User: The target is agmatinase from Streptomycetaceae.

Target sequence: MAISVQVRTFTGTTETTCTHPAVAAVCSRAANEKLPLLGLIDPYDDTVFNCSQLRALIPELRALANDSAADEAEAVRGILALTAQVERQPHRYLVFNGD

Starting nanobody, numbered sequentially: EVQLVESGGGVVQPGGSLRLSCAASGFTFSNYELYWYRQAAGIERELIASIFISGVLIYVDSVKGRFTISRDNSENTMYLQMNSLRAEDTGLYYCASAEASIQFVGEDDAQYWGQGTLVTVSS

All structures and binding effects here are predicted, not measured.

Is the F52->N/Y59->I/I102->H mutant worse at binding than this starting baseline?

Reply: Yes, it is predicted to be far worse. In the baseline, binder F52 rests against target H20, E74 and G78, I102 meets target A65, and Y59 grazes target T16 and T17. The mutant has no reliable pose. Lost hydrophobic packing is a plausible cause, but no single mutation can be blamed.

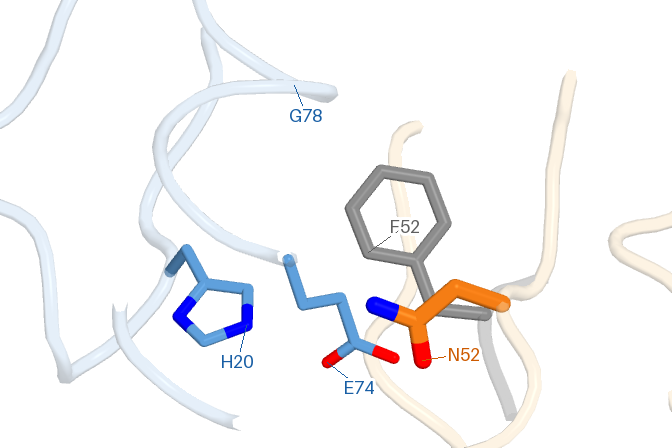
F52->N overlaid on the baseline pose near target H20, E74 and G78, with the old side chain gray, the new one orange and target residues blue. The close-ups each come from a single predicted structure, whose polar contacts are dashed; the text follows the consensus of the predictions, so the two can differ.

User: How would A100->E change engagement with the target?

Reply: It weakens predicted engagement. Binder A100, in CDR3, just brushes target R77. Glutamate might seem a natural partner for arginine, but no dependable pose emerges, perhaps because the site lacks room.

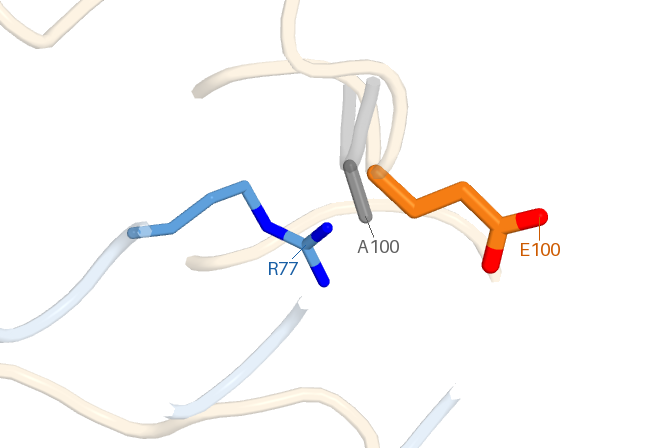
A100->E beside target R77.

User: Is I58->A an upgrade?

Reply: No, a large predicted downgrade. Binder I58, in CDR2, lies against target C18. The mutant cannot be placed reliably, and alanine is probably too short to cover that nonpolar spot.

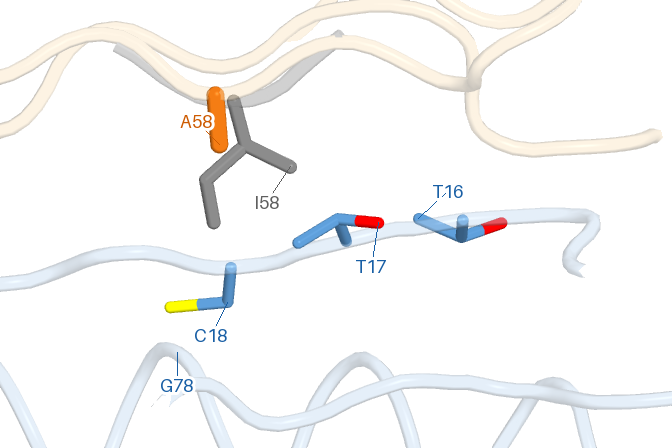
I58->A with target T16, T17, C18 and G78.

User: Were the binder to carry F52->L, how would it fare?

Reply: Likely worse than the baseline, with an uncertain modelled pose. Leucine is still hydrophobic, but may not replace a flat ring spread over target H20, E74 and G78.

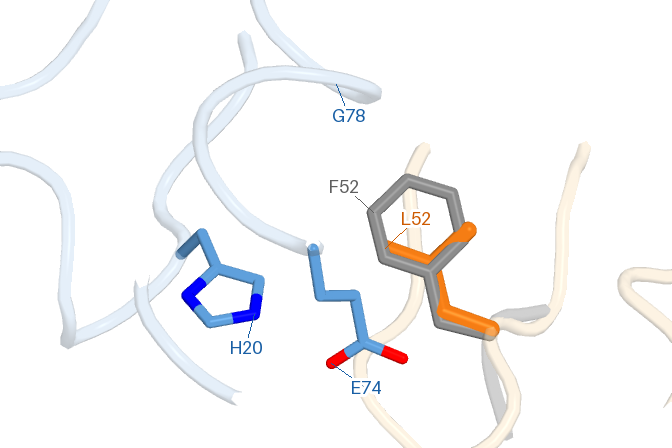
F52->L with target H20, E74 and G78.

User: True or false: V105->I binds less tightly than the baseline.

Reply: False; predicted binding is roughly equal. This CDR3 side chain trades contact with target L80 for target R77, apparently an even exchange. The baseline keeps valine.

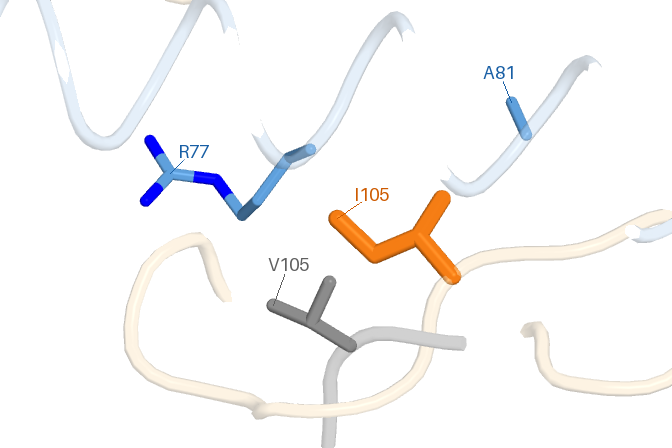
V105->I near target R77 and A81, with the old binder overlaid on the new pose.

User: Is the I58->L mutant worse at binding?

Reply: No, it is predicted to be equivalent. Leucine covers target C18 as isoleucine does, suggesting that nonpolar bulk matters more here than branching. Binder I58 stays.

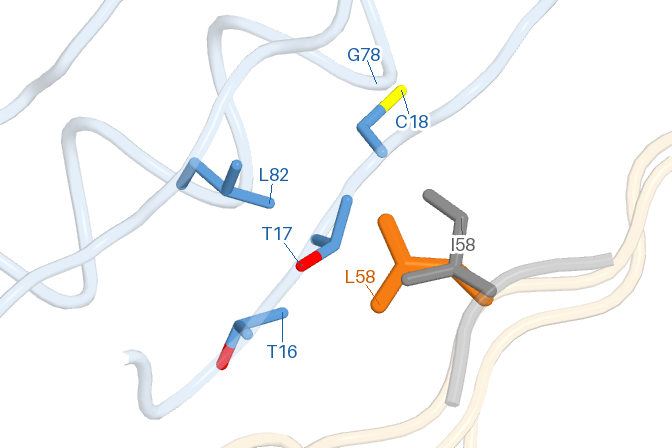
I58->L with target T17, C18, G78 and L82.

User: How would V56->I change engagement?

Reply: It is expected to weaken it. Binder V56, in CDR2, sits against target H20. An extra carbon may crowd the loop, though there is no trustworthy pose to confirm that.

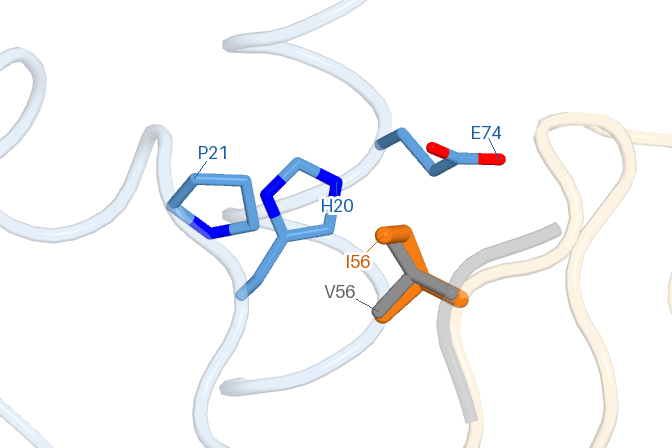
V56->I with target H20, P21 and E74.

User: Is S54->H/I58->S/I102->F an upgrade?

Reply: No, a steep predicted downgrade, without a settled pose. Binder S54 hydrogen-bonds to target E74, while I58 and I102 contact target C18 and A65, respectively. Small, polar serine at 58 is a suspect given the alanine result, but the other mutations may contribute.

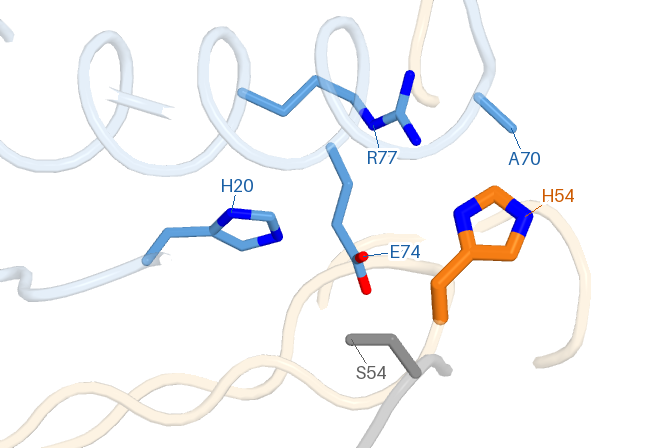
S54->H with target H20, A70, E74 and R77.

User: Were the binder to carry E33->Q/S54->D/S101->N, how would it fare?

Reply: Likely far worse, and its modelled placement is unclear. Binder E33, in CDR1, forms a salt bridge with target R77, which S101 also skims. Glutamine gives up the charge for that bridge, and aspartate at 54 could repel target E74. Either might hurt.

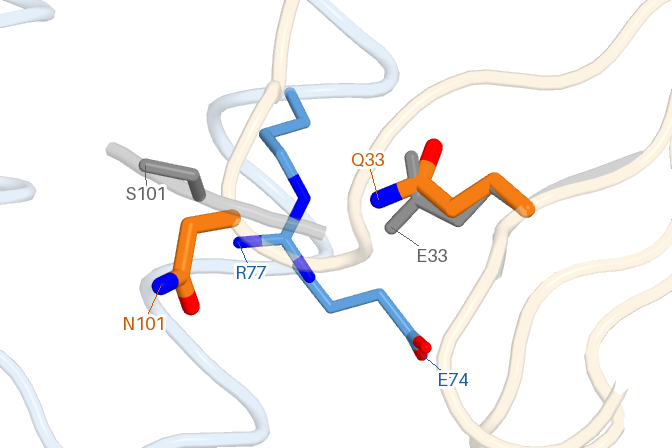
E33->Q and S101->N overlaid on the baseline pose near target E74 and R77.

User: True or false: S54->L binds less tightly than the baseline.

Reply: False; it is predicted to bind far more tightly and becomes the baseline. Serine's side-chain hydrogen bond to target E74 goes, but leucine nestles against target A70, D71 and E74 on a helix, while its backbone bonds to target H20 and E74.

The pose shifts, and binder G55 and V56 gain backbone hydrogen bonds to target E74. Binder F52 exchanges target H20 for R77. Binder E33 loses its packing against target R77 but moves away from the like charge of target E74. The likely lesson is that even a charged helix offers carbon surface to cover, while backbone can supply the polar bonds.

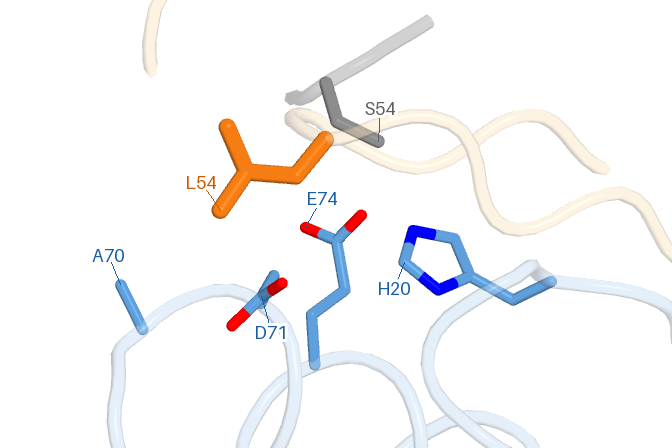
S54->L with target H20, A70, D71 and E74.

User: Is L57->T/S101->D/I102->L worse at binding than this new baseline?

Reply: Yes, far worse by prediction. Binder L57 pairs backbone to backbone with target T19, S101 makes a backbone hydrogen bond to target R77, and I102 now leans on target R77 and L80. New side chains could disturb these by reshaping the loops, but without a credible pose the cause stays open.

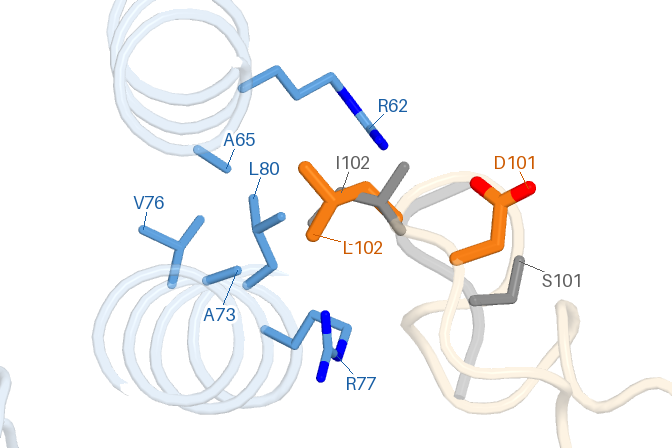
I102->L and S101->D with target A65, V76, R77 and L80.

User: How would A100->D change engagement?

Reply: It greatly weakens predicted engagement and leaves no reliable pose. Binder A100 now presses against target R77. Both acids tried here fare poorly, suggesting that a small, uncharged side chain fits better despite the neighboring positive charge.

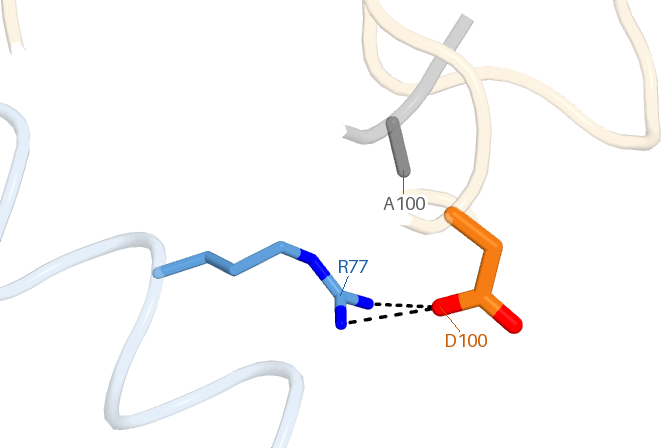
A100->D beside target R77.

User: Is I53->H/V56->G/S101->Q an upgrade?

Reply: Yes, a predicted upgrade, and all three mutations enter the baseline. Binder positions 53 and 101 keep their backbone hydrogen bonds to target E74 and R77, respectively. Glycine gives up valine's packing against target H20 and E74 and its backbone bond to the latter, and binder L54 loses its bond to target H20. These contacts do not explain the gain, though glycine may let the loop turn more easily.

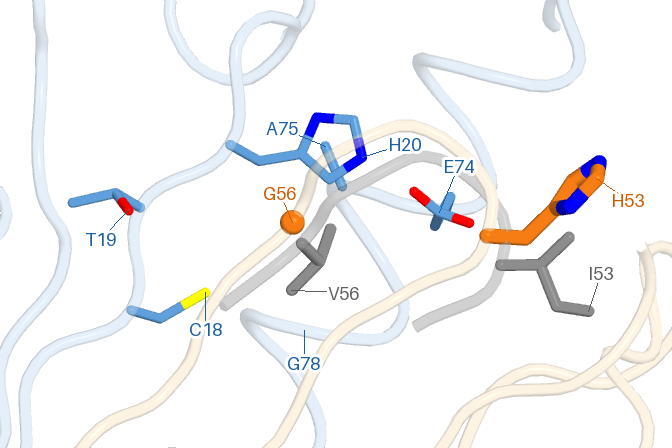
V56->G and I53->H with target T19, H20, E74 and G78.

User: Were the binder to carry F52->V, how would it fare?

Reply: Likely far worse, with no convincing modelled pose. The binder's ring spans target E74, R77 and G78. Glycine leaves an open patch on the target helix, which valine is presumably too small to fill.

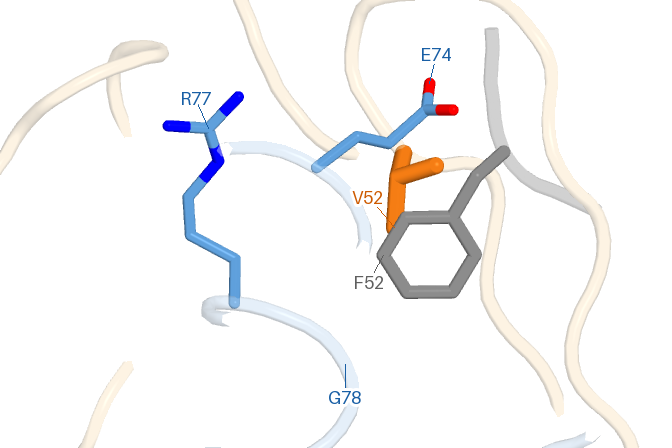
F52->V with target E74, R77 and G78.

User: True or false: E33->W/L54->H/Q101->E binds less tightly than the baseline.

Reply: True, its computed binding is weaker. Binder W33 contacts target E74 and R77 and hydrogen-bonds to the former, but the salt bridge is gone. Binder H54 retains leucine's contacts, while E101 loses the backbone bond to target R77. Binder F52 also slips off target R77, and G55 loses its bond to target E74. Together, the losses seem to outweigh the new packing.

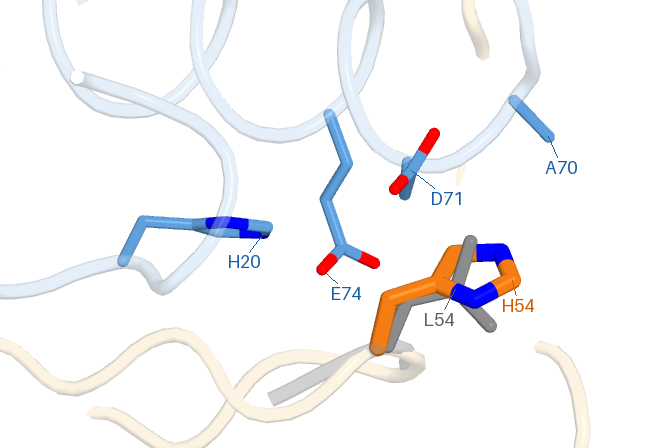
L54->H with target H20, A70, D71 and E74.

User: Is the F52->W/G55->D/I102->L mutant worse at binding?

Reply: Yes, it is predicted to be worse. Tryptophan keeps phenylalanine's partners, binder L102 lies more fully against target R77, and L54 regains its backbone bond to target H20. However, binder D55 touches target P21 in place of glycine's backbone bond to target E74. An acid near that glutamate may be costly, though its effect is not isolated.

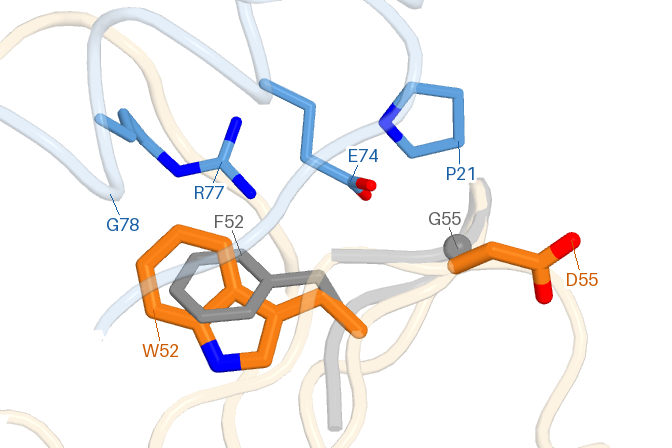
F52->W and G55->D with target P21, E74, R77 and G78.

User: How would L54->N/I58->H/F104->D change engagement?

Reply: It sharply weakens modelled engagement, leaving the pose unresolved. Binder L54 covers target A70, D71 and E74, I58 covers target C18 and L82, and F104 only grazes target R62 and R77. Making all three polar probably sacrifices hydrophobic packing.

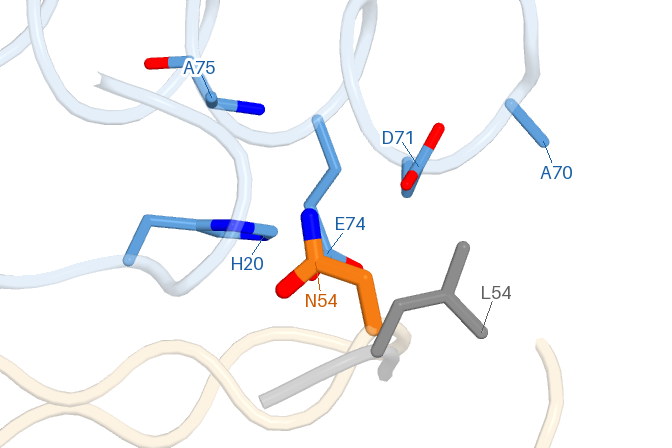
L54->N overlaid on the baseline pose near target H20, A70, D71 and E74.

User: Is H53->I an upgrade?

Reply: Yes, a predicted upgrade, so isoleucine returns to the baseline. Either residue makes a backbone hydrogen bond to target E74, but binder G56 now gains one too. Isoleucine may help by shaping the loop, and the earlier triple mutant probably improved despite its histidine.

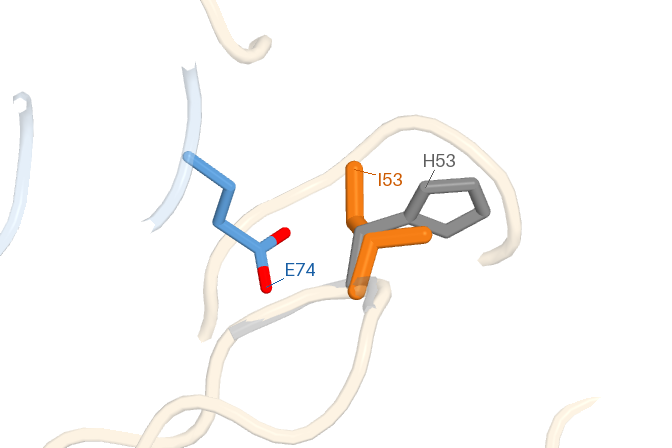
H53->I beside target E74.

User: Which design is best overall?

Reply: The one carrying S54->L/V56->G/S101->Q, predicted to bind far better than the start, with a confidently modelled interface.

Its sequence: EVQLVESGGGVVQPGGSLRLSCAASGFTFSNYELYWYRQAAGIERELIASIFILGGLIYVDSVKGRFTISRDNSENTMYLQMNSLRAEDTGLYYCASAEAQIQFVGEDDAQYWGQGTLVTVSS

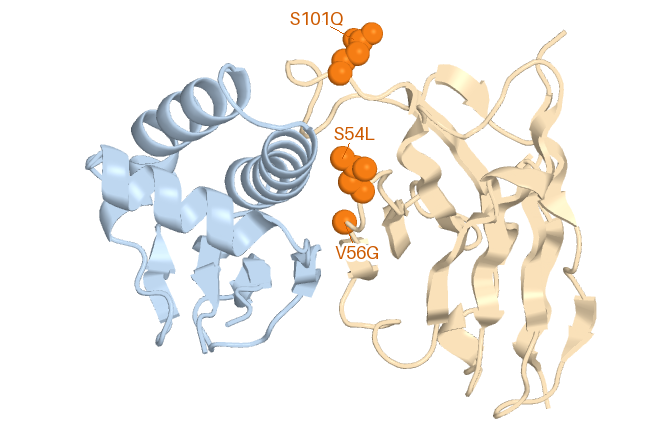
The final complex, with the target pale blue, the binder pale orange and side chains that differ from the start as orange spheres.

User: What does this target want from a binder?

Reply: The predictions favor an interface carried by CDR2. Binder residues 53 to 56 surround target E74 with backbone hydrogen bonds, while binder L57, Y59 and framework D61 pair with the target strand at T19, T17 and E15.

On the binder, they favor phenylalanine at 52 and leucine at 54 against the helix, isoleucine at 53, and isoleucine or leucine at 58 over target C18. Glycines at 55 and 56, glutamine at 101 and the salt bridge from E33 to target R77 belong to the best design, though their support comes from combined mutations. Position 105 accepts valine or isoleucine.

The predictions argue against shrinking 52 or 58, enlarging 56 and putting an acid at 100. More tentatively, they disfavor polar residues at 58 and acids at 54, 55 or 101.